# Designing a binder for a hemerythrin HHE domain, step by step

Target, a hemerythrin HHE cation binding domain protein from Sphaerotilaceae: MSNGSLQALHARASSRARPETSEALSPMEVLDADHRQMVVMLAKLGSLVDAGNDLSAQPMRALALEVHGFFGEHARRHHADEEQHIFPDLLNSSDASVRAHAERLQQDHRWLEQDWLELAPSISCVADGIGGIDEDMLREAIGIFTALYQEHIVLEESIAYPEARRAQAAAEAGRALRRATALAEASTG

Starting binder, a 94-residue minibinder: MTRLEEEIEAQSEEIDEFLAKLAESGGLPDALEEIADAYDDDELREIAEEVEDSDDDDEIVRLLRRFVVRLAERQGSLAGARHELFFSVMRAAQ

Nothing here is measured in a lab: the structures are computed, and each effect is called from a structure prediction model's score for the interface.

## The middle of helix 5 and the closing loop

Problem: Step 1 makes F86→L + Q94→S in the starting binder. How does this variant compare with the working design in its predicted affinity for the target?

Solution: It is predicted to fall far short, so the working design stays as it is. F86, on the binder's helix 5, packs against the target's E140, A141 and I144, while Q94, in the closing loop, only grazes the target's E118. The variant has no reliable modelled pose, so its new contacts can't be read. Leucine is smaller than phenylalanine and has no aromatic ring, which may matter here, but the two mutations are not separated.

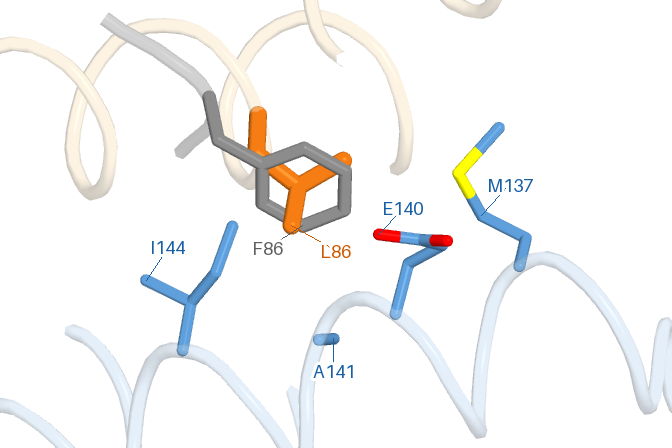
Close-up of F86→L near the target's M137, E140, A141 and I144, with the old side chain gray, the new one orange and the target's residues blue. Dashes in these pictures mark polar contacts in a single prediction; the discussion ignores those that don't recur across predictions.

## Helix 1 and the first half of helix 5

Problem: Step 2 tries K21→L + G80→R. Does the pair make the binder bind the target better, by prediction?

Solution: Yes, predicted binding goes up, and both mutations are carried forward. On helix 1, K21 has a salt bridge with the target's E140; L21 gives that up and packs on M137 and E140. At the start of helix 5, G80 hardly meets the target, whereas R80 packs on R104 and W111 and forms a salt bridge with D108, despite sitting near the like charge of R104. Binder residue Q75 loses its packing on W111. A likely reason for the gain is the new pairing of opposite charges at D108, though this step alone can't divide the credit.

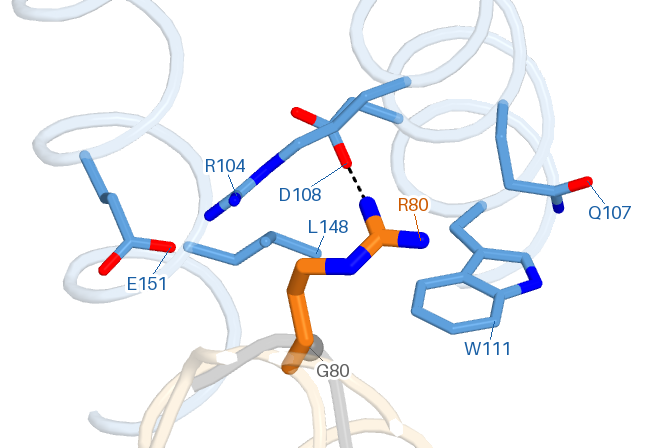
Close-up of G80→R with the target's R104, Q107, D108, W111, L148 and E151.

Problem: Step 3 changes L19→G, on helix 1. What is the predicted verdict?

Solution: Beneficial, by prediction, and G19 joins the working design. Neither the leucine nor the glycine has a steady contact with the target, so the contacts don't explain the gain. The result is best kept as an observation about this position, not a rule about glycine.

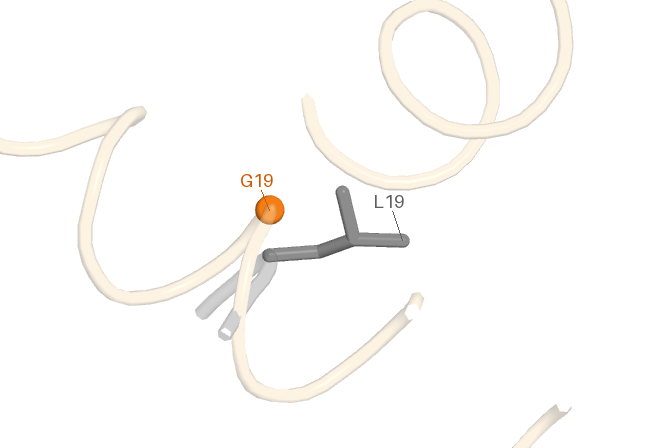
Close-up of L19→G, with no target residue close enough to be drawn.

Problem: Step 4 combines G76→H + F87→Y. How does this alter the predicted interaction between the binder and the target?

Solution: The interaction is predicted to be greatly diminished, and the working design is kept. G76, in the loop before helix 5, lies at the edge of the target's R104. F87, on helix 5, packs on D115, E118, A141 and I144. No dependable pose emerges for the variant. Tyrosine keeps the ring but adds a polar hydroxyl beside the greasy A141 and I144, a plausible cost; histidine's added bulk at 76 could also contribute.

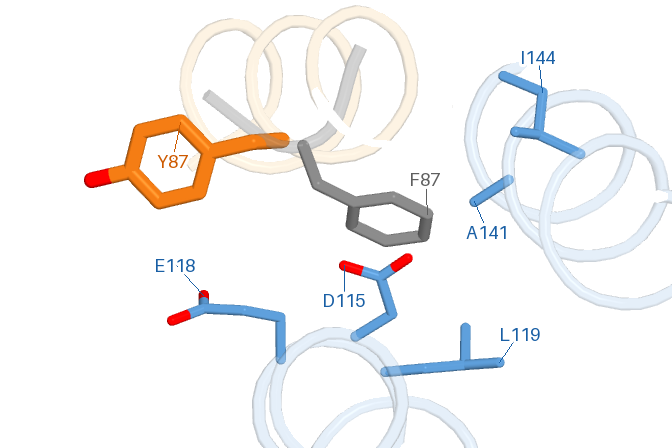
Close-up of F87→Y with the target's D115, E118, L119, A141 and I144.

Problem: Step 5 makes R80→G, returning that one position to its starting residue. Does this make the binder stickier to the target, by prediction?

Solution: No, it is predicted to be less sticky, so R80 stays. In the working design R80 packs on the target's R104 and W111 and has salt bridges with D108 and E151. G80 only skims R104 and W111. Glycine has no side chain with which to pair with those acids, which probably accounts for the loss. Because this mutation is made alone, it shows that the arginine itself helps the prediction.

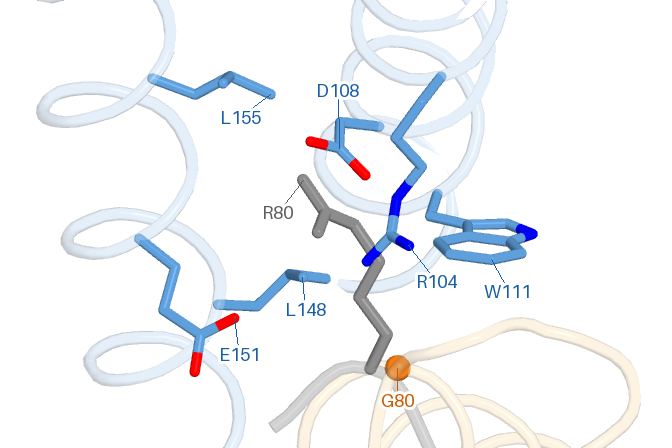
Close-up of R80→G with the target's R104, D108, W111, L148, E151 and L155.

Problem: Step 6 pairs F18→M + A79→V. How does the variant compare with the working design in predicted affinity?

Solution: It is predicted to outperform it, and both mutations are carried forward. On helix 1, M18 packs on the target's E140 and I144 just as F18 does. At the start of helix 5, A79 touches only A147, while V79 reaches A147, L148 and E151. The larger nonpolar side chain at 79 may help by covering more of the target, but neither mutation is tested alone here.

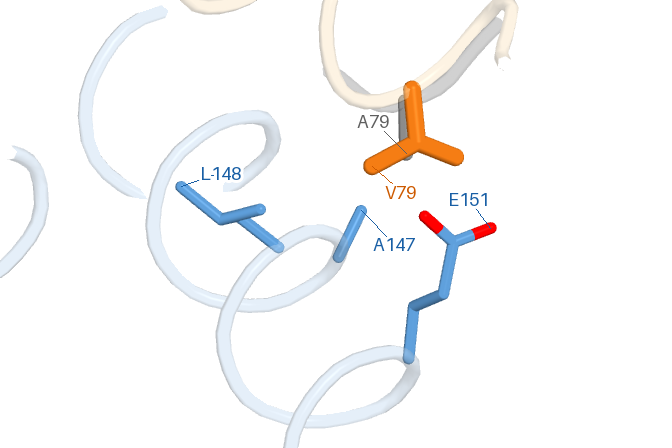
Close-up of A79→V with the target's A147, L148 and E151.

Problem: Step 7 introduces R82→S + Q94→R. Does the binder now bind the target better, by prediction?

Solution: No, it is predicted to bind much worse, and the working design is unchanged. R82, on helix 5, forms a salt bridge with the target's E140, and Q94, in the closing loop, has a hydrogen bond to E118. Serine is too short and uncharged to replace that salt bridge. Still, the variant has no trustworthy pose, so the contacts don't settle which mutation does the harm.

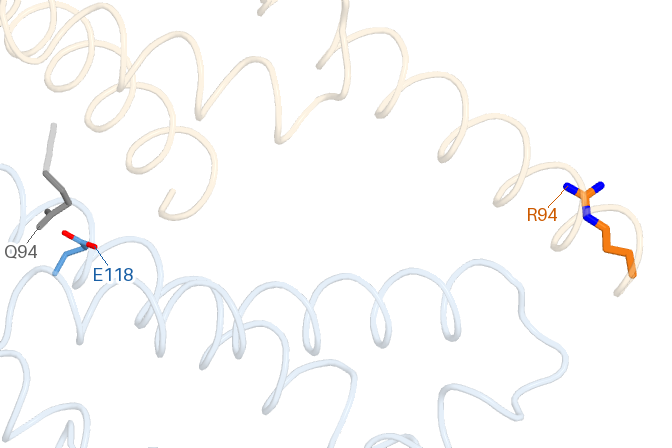
Close-up of Q94→R near the target's E118, with the variant laid onto the earlier design's pose.

## Helix 2 and the edges of the contact

Problem: Step 8 changes A31→G, on helix 2. What is the predicted verdict?

Solution: Neutral, by prediction, so the working design keeps A31. Neither residue has a steady contact with the target. Binder residue M90, on helix 5, gains packing on M137, but this brings no clear predicted benefit. A position away from the target plausibly has little direct say in binding.

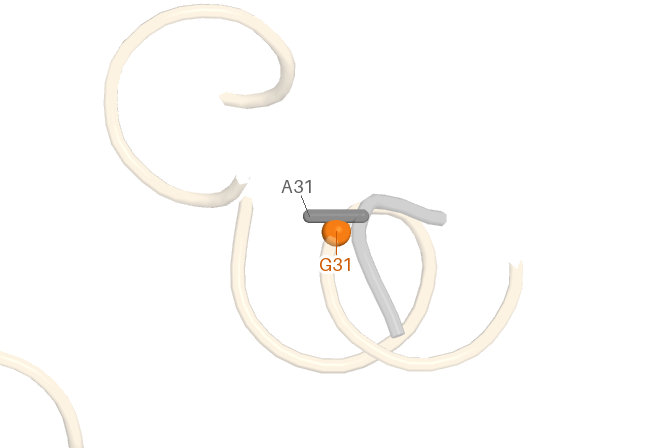
Close-up of A31→G, with no target residue close enough to be drawn.

Problem: Step 9 makes F86→Y, alone. How does it alter the predicted interaction?

Solution: The interaction is predicted to be diminished, and F86 stays. F86 packs on the target's M137, E140, A141 and I144. Y86 keeps all four contacts and adds a side-chain hydrogen bond to the backbone of M137, while R80 gains packing on L148 and M90 on M137. More contacts, then, don't mean a better prediction. One possible reason is that a polar hydroxyl in a largely nonpolar spot costs more than its hydrogen bond returns.

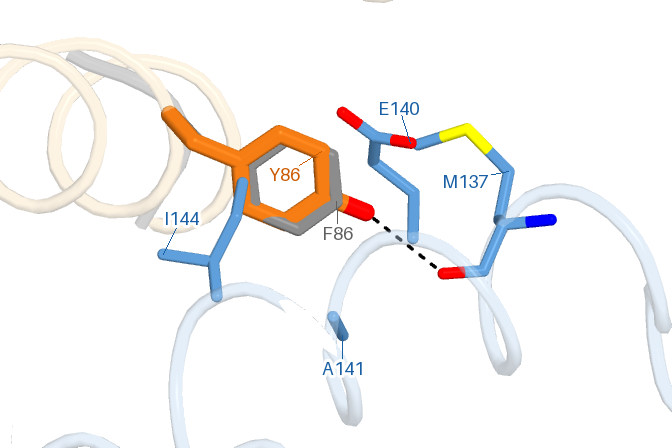
Close-up of F86→Y with the target's M137, E140, A141 and I144.

Problem: Step 10 tries E14→H, on helix 1. Does it make the binder stickier to the target, by prediction?

Solution: No, it is predicted to be about equally sticky, and E14 remains. Both the glutamate and the histidine only brush the target's E140. With so slight a contact on either side of the change, there is probably little to win or lose.

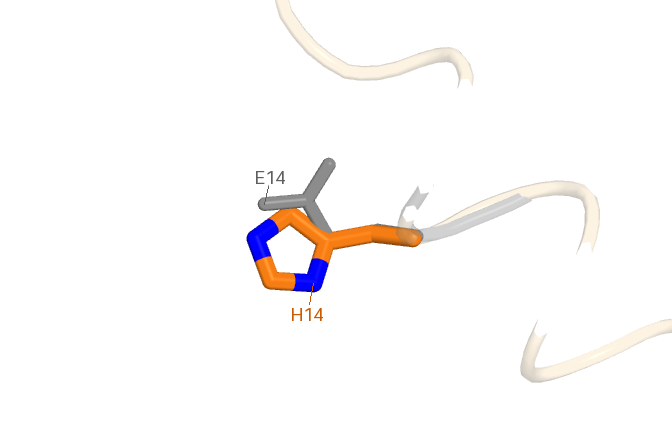
Close-up of E14→H, with no target residue close enough to be drawn.

Problem: Step 11 combines E14→Y + M90→E. How does the variant compare with the working design in predicted affinity?

Solution: It is predicted to fall short, so neither mutation is kept. Y14 still has only a glancing contact with the target's E140. Toward the end of helix 5, M90 lightly touches E118 and A141, while E90 packs on M137. A negative charge placed near the acidic E118 is a likely drawback, but tyrosine at 14 is not tested alone, so its share is unknown.

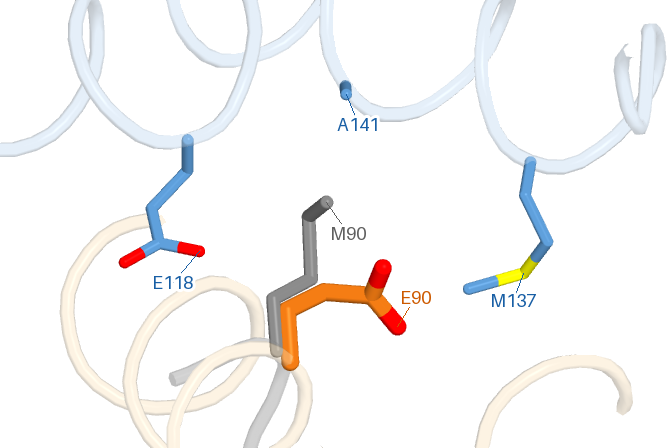
Close-up of M90→E with the target's E118, M137 and A141.

Problem: Step 12 makes M90→V. Does it make the binder bind better, by prediction?

Solution: No, predicted binding stays about the same, and M90 is retained. The methionine's light touch on the target's E118 and A141 becomes packing on E118 alone. Valine is shorter but also nonpolar, which may be why this swap is tolerated.

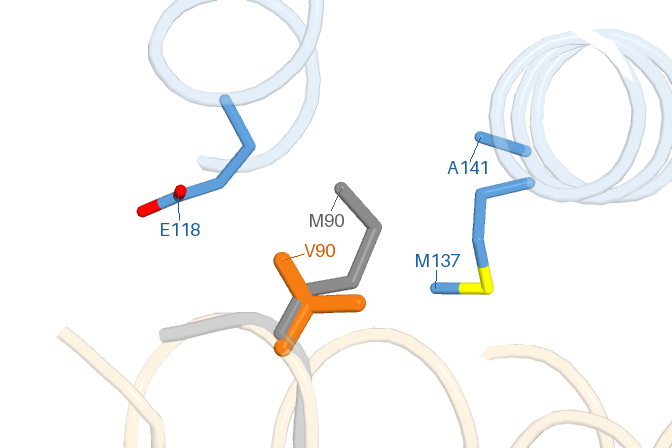
Close-up of M90→V with the target's E118, M137 and A141.

## Across helix 5 and back to helix 1

Problem: Step 13 pairs L21→Q + F86→M. What is the predicted verdict?

Solution: Detrimental, by prediction, and the working design stands. L21 packs on the target's D136 and E140; Q21 packs on D136 and M137. M86 holds the same four contacts as F86: M137, E140, A141 and I144. Elsewhere, E84 loses packing on W111 and F87 loses I144, while M90 gains A141. The pair swaps a nonpolar residue for a polar one and removes an aromatic ring; either could contribute, and the step doesn't say which.

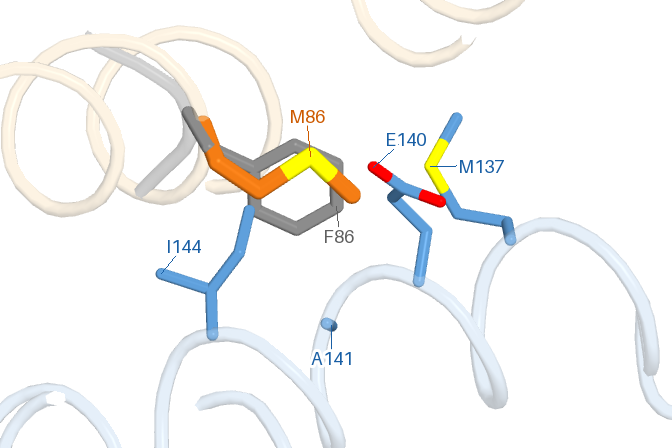
Close-up of F86→M with the target's M137, E140, A141 and I144.

Problem: Step 14 changes Q94→M, alone. How does it alter the predicted interaction?

Solution: It leaves the interaction about unaltered, by prediction, and Q94 stays. The glutamine's hydrogen bond to the target's E118 disappears, leaving M94 with only a faint contact there. That bond, at the end of the chain, therefore seems to add little to the prediction.

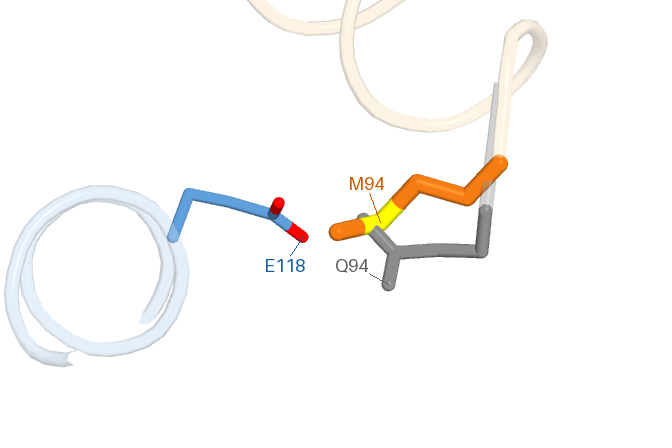
Close-up of Q94→M with the target's E118.

Problem: Step 15 combines F86→Y + F87→I. Is the binder stickier to the target, by prediction?

Solution: No, it is predicted to be far less sticky, and both phenylalanines stay. Y86 still packs on the target's E140, A141 and I144 but loses M137. F87 packs on D115, E118, A141, I144 and F145; I87 leaves all five and packs on Q114 instead. F86→Y alone costs less in step 9, so F87→I probably adds to the damage, perhaps because isoleucine is smaller and lacks a ring.

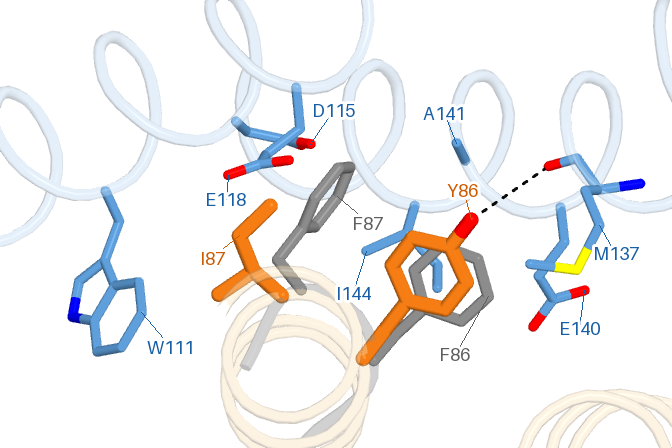
Close-up of F87→I and F86→Y with the target's W111, D115, E118, M137, E140, A141 and I144.

Problem: Step 16 makes H83→G, on helix 5. How does the variant compare with the working design in predicted affinity?

Solution: It is predicted to match it closely, so H83 is kept. H83 packs on the target's W111, D115, I144 and L148 and has a hydrogen bond to D115. G83 merely grazes I144 and L148. Meanwhile Q75 packs on W111, R80 on L148 and M90 on E118, and these gains may offset what the histidine gives up.

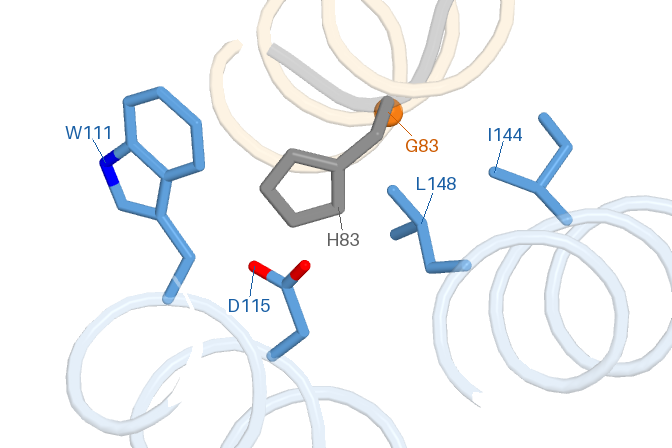
Close-up of H83→G with the target's W111, D115, I144 and L148.

Problem: Step 17 tries V79→A + R82→M. Does the pair make the binder bind better, by prediction?

Solution: No, predicted binding stays about the same, and the working design is unchanged. A79 keeps the target's A147 but loses L148 and E151. M82 gives up the salt bridge with E140 and has only a slight contact with I144. The lost contacts don't explain why the prediction holds steady, though they suggest that neither one is indispensable.

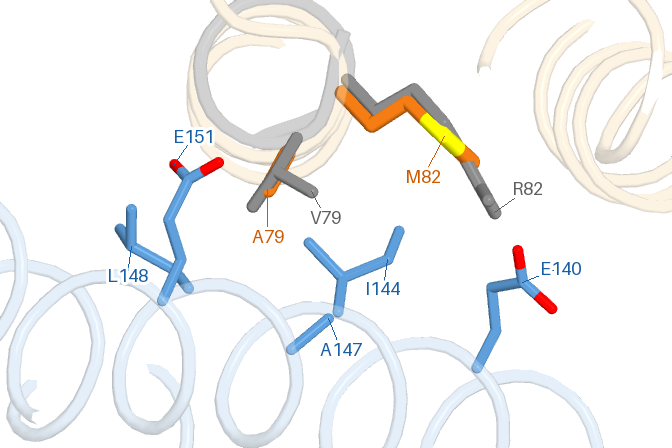
Close-up of V79→A and R82→M with the target's E140, I144, A147, L148 and E151.

Problem: Step 18 makes F87→E + R91→Y. What is the predicted verdict?

Solution: Strongly detrimental, by prediction, so neither mutation is carried forward. F87 has its broad packing, and R91, further along helix 5, packs on the target's E118 and forms a salt bridge with D115. The modelled pose shifts, and neither E87 nor Y91 keeps a steady contact. R82 loses its salt bridge with E140, and H83 its packing on D115. Adding a negative charge and removing a positive one beside acidic D115 and E118 likely works against binding, though the two effects can't be told apart.

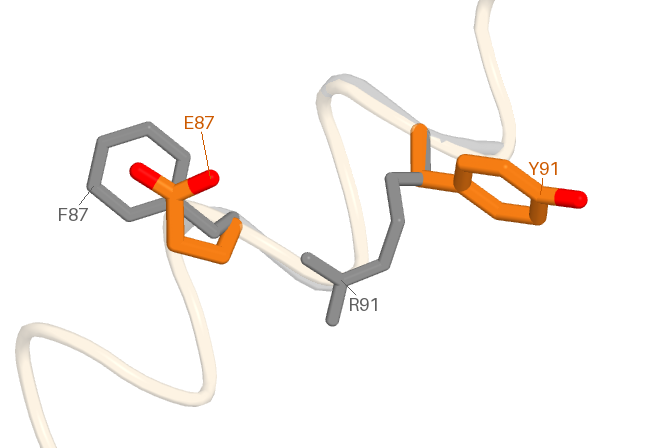
Close-up of F87→E and R91→Y, with the old binder laid onto the new pose and no target residue close enough to be drawn.

The best design overall is the working design from step 6, carrying F18→M, L19→G, K21→L, A79→V and G80→R. It is predicted to be far better than the starting binder, with a confidently modelled interface: MTRLEEEIEAQSEEIDEMGALLAESGGLPDALEEIADAYDDDELREIAEEVEDSDDDDEIVRLLRRFVVRLAERQGSLVRARHELFFSVMRAAQ

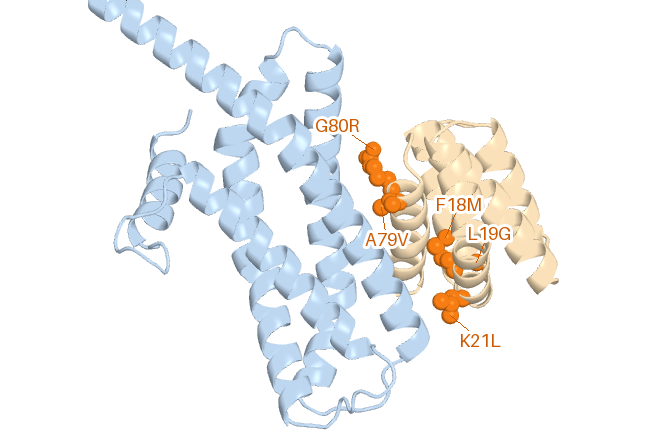
The whole final complex, with the target pale blue, the binder pale orange and the side chains that differ from the start shown as orange spheres.

## What this target wants from a binder

The predictions favor a binder whose helix 5 carries the interface, supported by helix 1. At 86 and 87 they favor phenylalanine, set against the target's A141 and I144. Tyrosine alone at 86 is worse, and every other change at these two positions comes in a pair that loses, so avoid added polarity, charge or a missing ring there.

At 80 they favor arginine, which can pair with D108; this is the best isolated lesson. The neighboring acids D115 and E118 also make R91 look sensible, and argue against negative charge at 87 or 90, although those tests are paired.

Nonpolar residues suit 18, 21 and 79, with less certainty, since their gains arrive in pairs and valine at 79 can revert to alanine, alongside R82→M, without a clear predicted loss. Glycine at 19 helps for reasons the contacts don't show.

Positions 14, 31, 83, 90 and 94 each tolerate at least one mutation, so they are gentler places to vary. Judge a mutation by the chemistry of its surroundings, not by how many contacts it gains.